A histidine on a loop of the Lj965 prophage protein from Lactobacillus sat against the second helix of this 63-residue minibinder. The rest of the target site was also mostly loop, and rich in histidine, lysine and arginine.

Target sequence: MDIAEITKMIEAVKQIIEKNDYIDLPLFQNSSQLRLKGNNYNFILDLNRKGHRRPKCTFLLREKRNKEQPLVRVDIIGRPHQNPVGDFKWSNKVIPCPHLHRADFPKYGTHVAVPLLEKNENFQLSQNDLNNLCECLKKTLKFLNVDNINSYNFREQESLF

Starting binder: SEERRRLRAELARLEARERRLRRRRRRLYRMGETNRTSDALDDVEDAIHVVKVRQFNIEDLLA

Backbone model:
Amino acid sequence: MDIAEITKMIEAVKQIIEKNDYIDLPLFQNSSQLRLKGNNYNFILDLNRKGHRRPKCTFLLREKRNKEQPLVRVDIIGRPHQNPVGDFKWSNKVIPCPHLHRADFPKYGTHVAVPLLEKNENFQLSQNDLNNLCECLKKTLKFLNVDNINSYNFREQESLF
Amino acid sequence: SEERRRLRAELARLEARERRLRRRRRRLYRMGETNRTSDALDDVEDAIHVVKVRQFNIEDLLA
């Protein structure tokens, strides 16, 4: 898949196609998926809070015809990422979460992480957002050009036990 | 020239390892998500990343 096609998929205007009016973030140690569509693509956004050794929260965009090739990964909670050496701003840095990976990053693809707590024009999280995974998800969906976020009620689930 | 031959051989080995790791990742995705497969996917992604960084470094040396 070439970079131009990846960029087209990332930037496509998308719609959530879930029938339920509520979108529940998964419970701790669980996962769920959101289905999106747009521009003749069908997408899956994985919402993943599973992690045995460390707490984890990751949002992962895939296109259904290429499920093994992530388009975008947003790691809200997880391990820091060591970037490669190269001709870019975050060369050779260890990037703590929250951070963003794009498959269309020149040369390196998803092997470069971009920090989300720093000033970036397209996608930034505040420290306060990290206390609210629903806000993190909504901001991720806005970054992915989803245009019907406000048609849904986002909520965190409480453990019954 | 001998150094470049060694680097090309190492690059070939890294590319083969990357293909094996990507096959394992594909298999894990098809198995579905459990806590065990989630950790295994993280480990495979980390391993792929290490291999790719080494490839990038070798490619820069060969440029």

That histidine was His111, and the binder's His49, Lys52 and Phe56 all rested on it. Earlier in helix 2, binder Asp42, Asp43 and Asp46 formed salt bridges with target Lys56, Arg53 and Arg79, respectively, while helix 1 reached target Glu68. All structures and outcomes here were computed rather than measured, with each effect judged by comparing the scores of predicted interfaces. Every step was made on the best design so far, the incumbent, and compared with it.

The first step combined H49Y and K52H, and the variant was far inferior by the score. Binder His49 had nestled against target His81 and His111, hydrogen bonding to the latter and to the Gln82 backbone, with Lys52 alongside. The variant could not be placed reliably on the target. Tyrosine may have been too large for that polar niche, but either mutation could have been responsible.

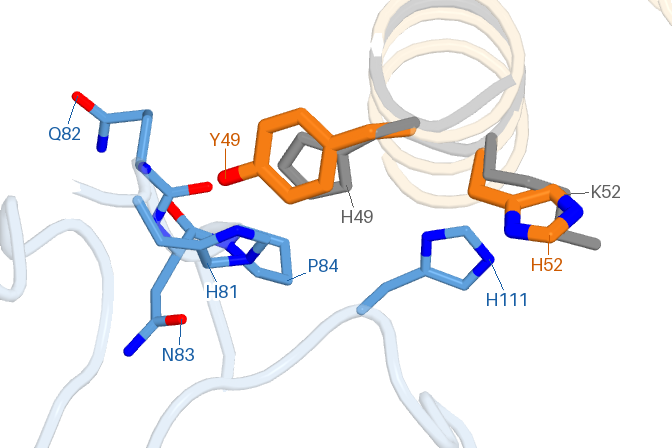
H49Y and K52H overlaid on the earlier pose near target His81, Gln82 and His111, with old side chains in gray, new ones in orange and target residues in blue. Throughout, dashed lines are the polar contacts of just the one model drawn; the description keeps to bonds found in a majority of the models.

D46P with K52Y gave what was expected to be a much weaker binder. Asp46 had paired with target Arg79 and Lys52 had leaned on target His111, but no dependable complex emerged for their replacements. Proline within a helix removes a backbone hydrogen bond, so distortion of helix 2 was one plausible contributor.

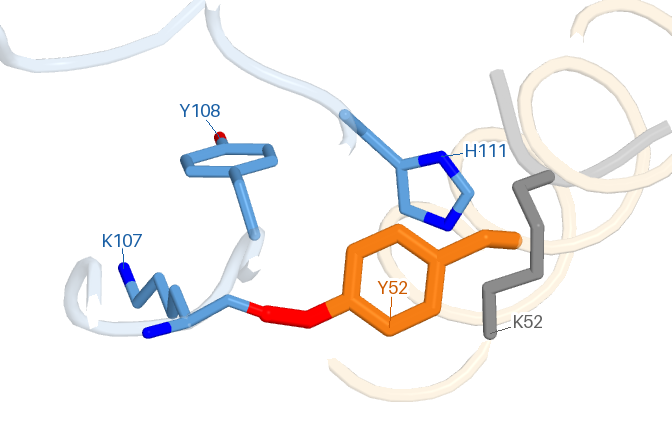
K52Y beside target Lys107, Tyr108 and His111.

Next came D43V and K52S, also far inferior by the score. Valine could not reproduce the salt bridge from Asp43 to target Arg53, and serine offered little of the long chain that Lys52 had laid against target His111. The binding mode became uncertain, leaving the two effects unresolved.

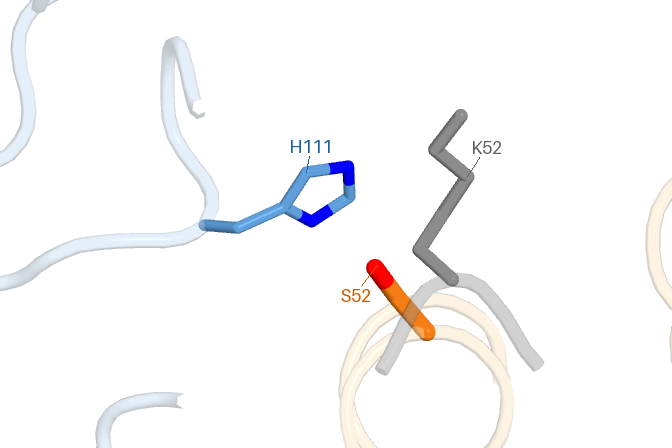
K52S with target His111.

R25W together with D39V was superior by the score and became the incumbent. In helix 1, Arg25 had hydrogen bonded to the backbone of target Glu68, whereas Trp25 lay against that residue. In helix 2, Val39 kept the contact with target His52 but gave up the bond from Asp39 to its backbone.

The interface also shifted elsewhere. Binder His49 gained a hydrogen bond to target His81, Asn57 gained one to the target Val85 backbone, and Phe56 reached target Pro84. Meanwhile, binder Arg26 lost its salt bridge to Glu68, and Glu33 let go of target Lys50. Better seating of the far end of helix 2 may have outweighed those losses.

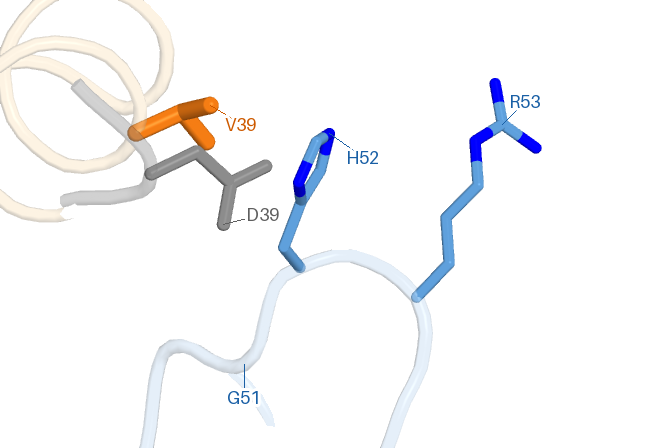
D39V next to target Gly51, His52 and Arg53.

K52Q, made alone, was expected to yield a much weaker binder. Lys52 had rested on target His111, and with glutamine there the model no longer settled on a trustworthy arrangement. This suggested a need for lysine's long, flexible chain, its positive charge or both, a combination that histidine, tyrosine and serine had also lacked. Position 52 might therefore have sufficed to explain the first three losses.

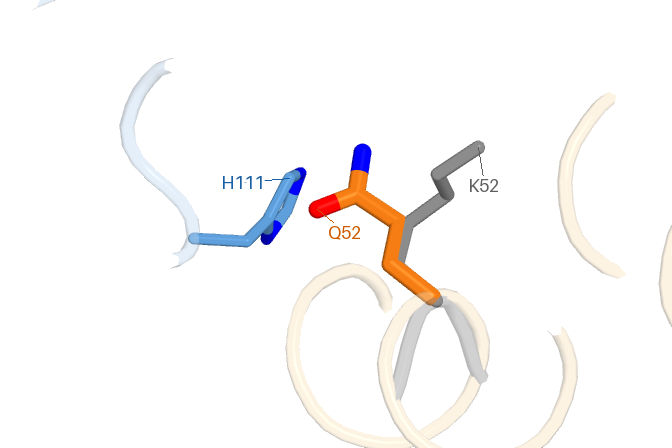
K52Q superimposed on the earlier pose, with target His111.

The following step paired the reversion W25R with F56Y and came out about level by the score, so the incumbent stayed. Arg25 only grazed target Glu68. Tyr56 kept the ring contacts with target Pro84, Tyr108 and His111, and also touched Lys107 and hydrogen bonded to its backbone. Binder Glu33 picked up a salt bridge to target Arg62. Either both mutations were neutral or their effects cancelled.

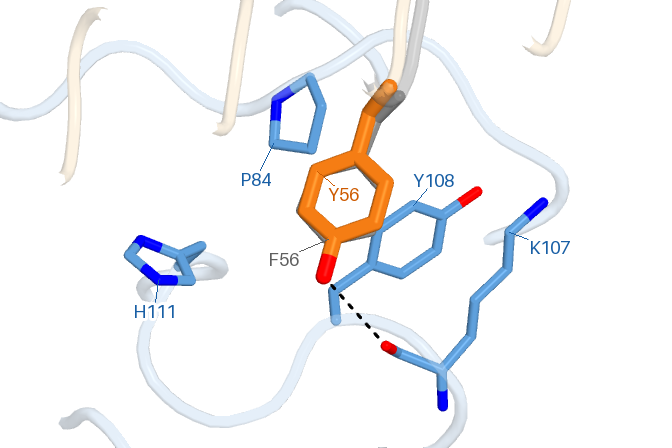
F56Y among target Pro84, Lys107, Tyr108 and His111.

With S38A and N57D, the design was far inferior by the score. Ala38 sat more closely against target Lys50 than serine had. Asp57, however, lost the hydrogen bond to the target Val85 backbone and nearly all contact with that residue, and binder Phe56 came off target Pro84. A salt bridge from binder Asp60 to target Lys107 did not compensate. Aspartate lacks asparagine's hydrogen bond donor, a possible cause, although the mutation was not isolated.

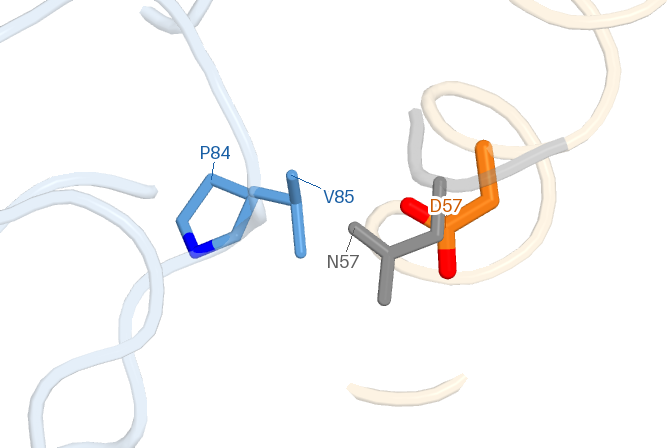
N57D near target Pro84 and Val85.

Y29F produced what was expected to be a stronger binder, and it was carried forward. Tyr29 in helix 1 had hydrogen bonded to target Arg62 and rested on Lys67. Phe29 gave up that bond and lay against both Lys67 and Glu68. Removing the hydroxyl perhaps freed the ring to settle on these side chains, whose hydrocarbon stems offer packing surface despite their charged tips.

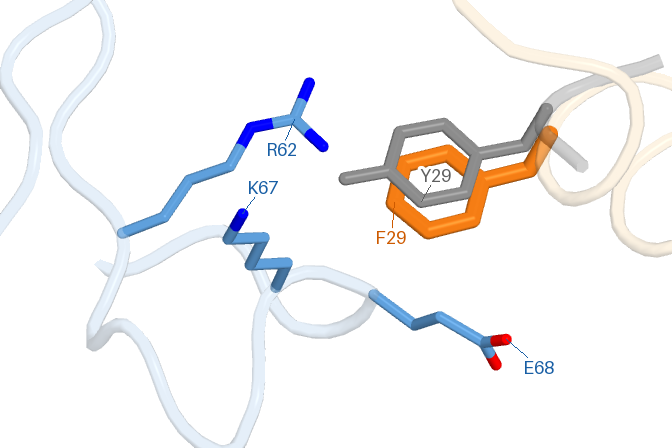
Y29F with target Arg62, Lys67 and Glu68.

V39R plus N57E proved far inferior by the score. Val39 had touched target His52 and Asn57 had held the target Val85 backbone, but the new contacts could not be modelled with confidence. Arginine would have brought positive charge near target Arg53, while glutamate, like aspartate before it, lacked an amide donor. Either could have hurt.

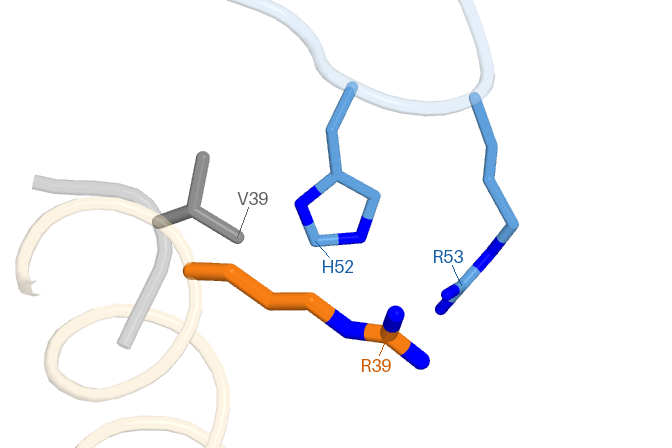
V39R laid onto the earlier pose beside target His52 and Arg53.

A much weaker binder was predicted for N35R with F56M. Asn35 had only brushed target Lys50, whereas Phe56 had spanned target Pro84, Tyr108 and His111. The variant had no reliable placement. Losing a flat ring among those cyclic side chains seemed a reasonable explanation, though repulsion between the new arginine and Lys50 remained possible.

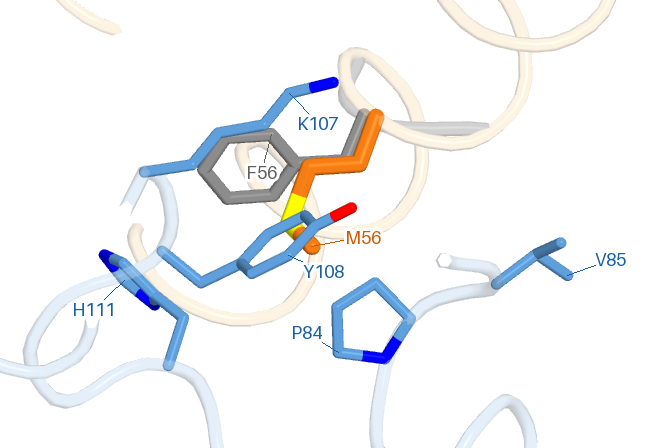
F56M overlaid on the earlier pose among target Pro84, Tyr108 and His111.

The reversion V39D left the score essentially unchanged, and Val39 was retained. Aspartate rested on target His52 just as valine did. That hinted that R25W had mattered more in the earlier gain, but the background had since changed, and W25R alongside F56Y had cost nothing evident, so the credit stayed uncertain.

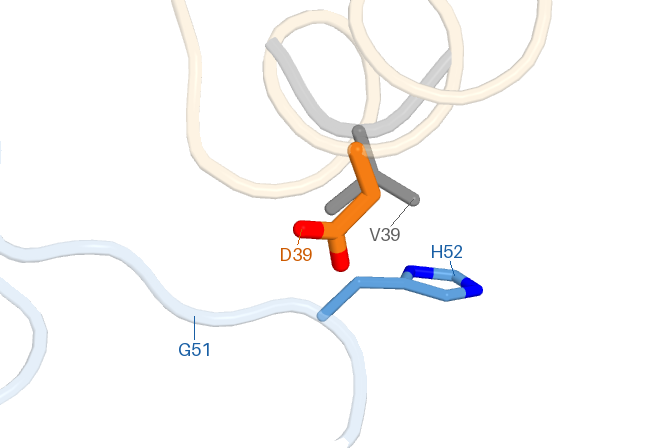
V39D beside target Gly51 and His52.

D43Q and H49Q together were far inferior by the score. By then Asp43 made only glancing contact with target His52, while His49 lay against target His81 and His111 and hydrogen bonded to both, as well as to the Gln82 backbone. No convincing complex was obtained. His49 had much more to lose, which made its replacement the likelier cause.

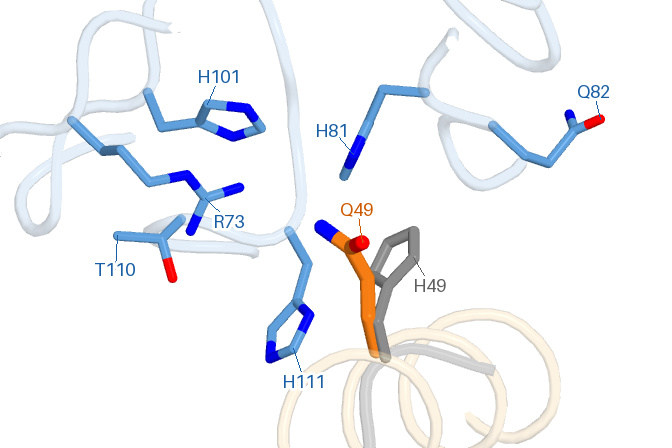
H49Q superimposed on the earlier pose, with target His81, Gln82 and His111.

R26K was about equal to the incumbent by the score and was not kept. Arg26 had leaned on target Glu68, and Lys26 formed a salt bridge with it. Exposed ion pairs often gain little because both partners must shed some water, which may have applied here.

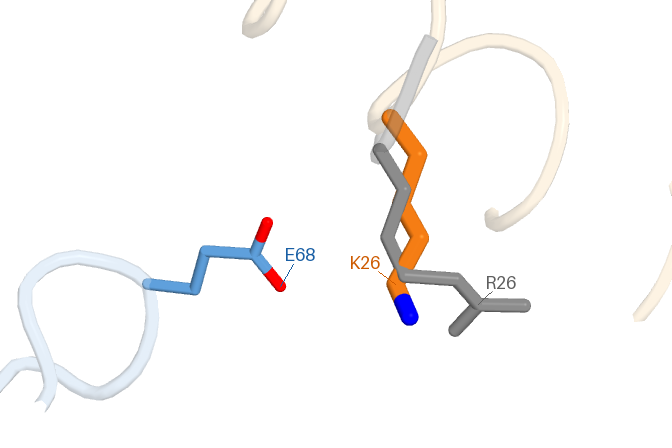
R26K with target Glu68.

For N35G, no real change in binding was expected, and Asn35 stayed. Both asparagine and glycine scarcely reached target Lys50, consistent with a peripheral position at the start of helix 2. Binder Arg26 also lost its contact with target Glu68, at no apparent cost.

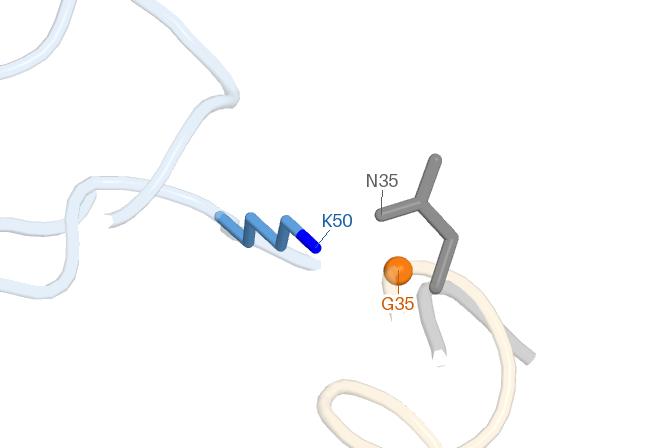
N35G near target Lys50.

Combining F29L with E59Q was expected to make a much weaker binder. Leu29 still touched target Glu68 but no longer covered Lys67 as the phenyl ring had. Position 59 had no persistent target contact with either side chain. The contacts thus pointed toward the lost ring, although removing a negative charge near such a basic site could also have contributed.

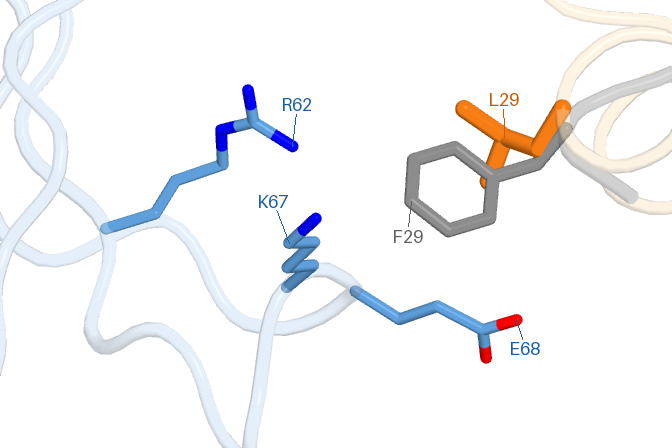
F29L among target Arg62, Lys67 and Glu68.

D46H and D60H made a design that was superior by the score, and it took over as the incumbent. His46 rested against target Arg79 in place of the Asp46 salt bridge, and binder Asp42 now paired with that arginine. His60 settled onto target Val85, which Asp60 had hardly reached, while binder Arg26 came away from target Glu68. The pair apparently added packing without leaving Arg79 short of a counter-charge, though neither mutation was tested alone.

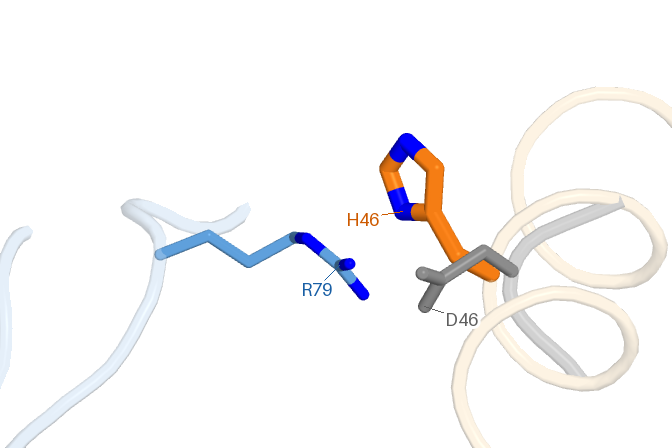
D46H with target Arg79.

N35E with F56W scored on a par with that design and was set aside. Glu35 remained marginal, just brushing target Lys50, where Asn35 had grazed both Gln29 and Lys50. Trp56 covered the same target residues as phenylalanine, namely Pro84, Tyr108 and His111, and binder Glu33 gained a salt bridge to target Arg62. The patch seemed to have room for a larger ring.

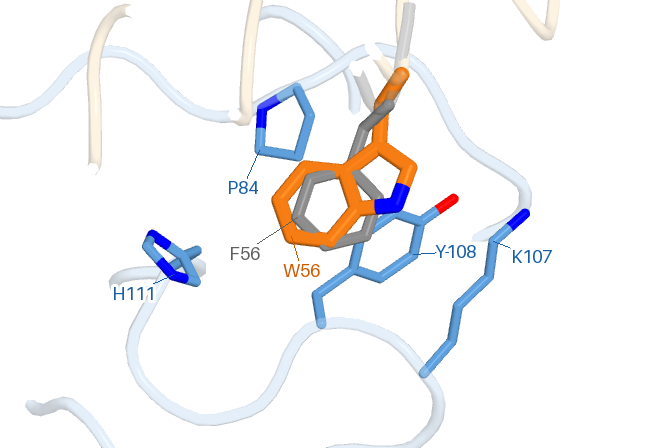
F56W among target Pro84, Lys107, Tyr108 and His111.

On its own, H49N was inferior by the score, so His49 stayed. Asn49 preserved the hydrogen bond to target His111 but lost those to His81 and the Gln82 backbone, along with the packing against both target histidines. A small amide could evidently mimic only part of what the imidazole ring did.

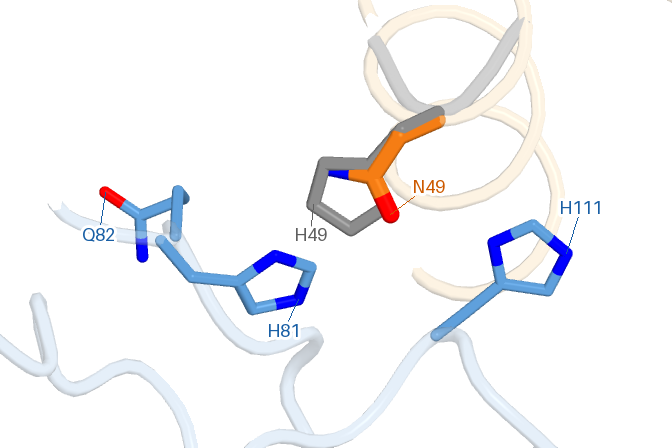
H49N with target His81, Gln82 and His111.

The best design overall carried R25W, Y29F, D39V, D46H and D60H. It was far superior to the start by the score, and its interface was predicted with confidence.

Final binder: SEERRRLRAELARLEARERRLRRRWRRLFRMGETNRTSVALDDVEHAIHVVKVRQFNIEHLLA

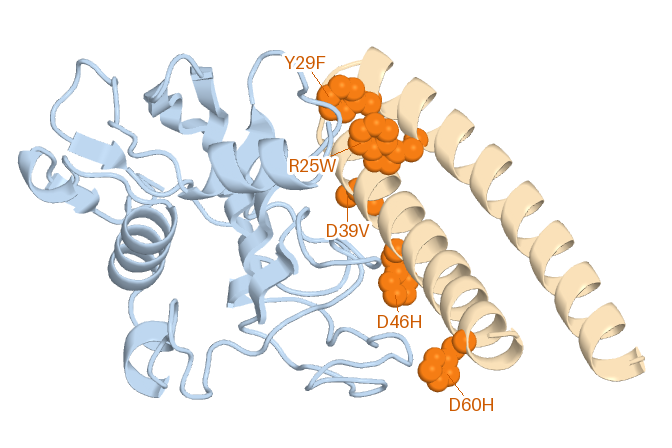
The whole final complex, with the target in pale blue, the binder in pale orange and side chains that differ from the start as orange spheres.

Taken together, the predictions favored a binder whose second helix gathered around target His111. The clearest preferences were lysine at binder position 52 and histidine at 49, where the ring could both pack and hydrogen bond. Paired mutations gave more tentative support to an aromatic ring at 56, an asparagine at 57 for the target Val85 backbone, and histidines at 46 and 60. Binder Asp42 supplied the counter-charge for target Lys56 and Arg79, and Val53 covered target Pro84, though neither was varied. On helix 1, phenylalanine was preferred at 29, against target Lys67 and Glu68, with Trp25 as a neighbor of less certain value.

There was some freedom at binder positions 26, 35 and 39, and an extra salt bridge was no guarantee of a better score. The predictions argued most directly against replacing Lys52 or His49. From paired mutations, they also cautioned against an acid at 57, a nonaromatic residue at 29 or 56, proline within helix 2, and arginine at 35 or 39, facing the target's basic stretch from Lys50 to Arg53.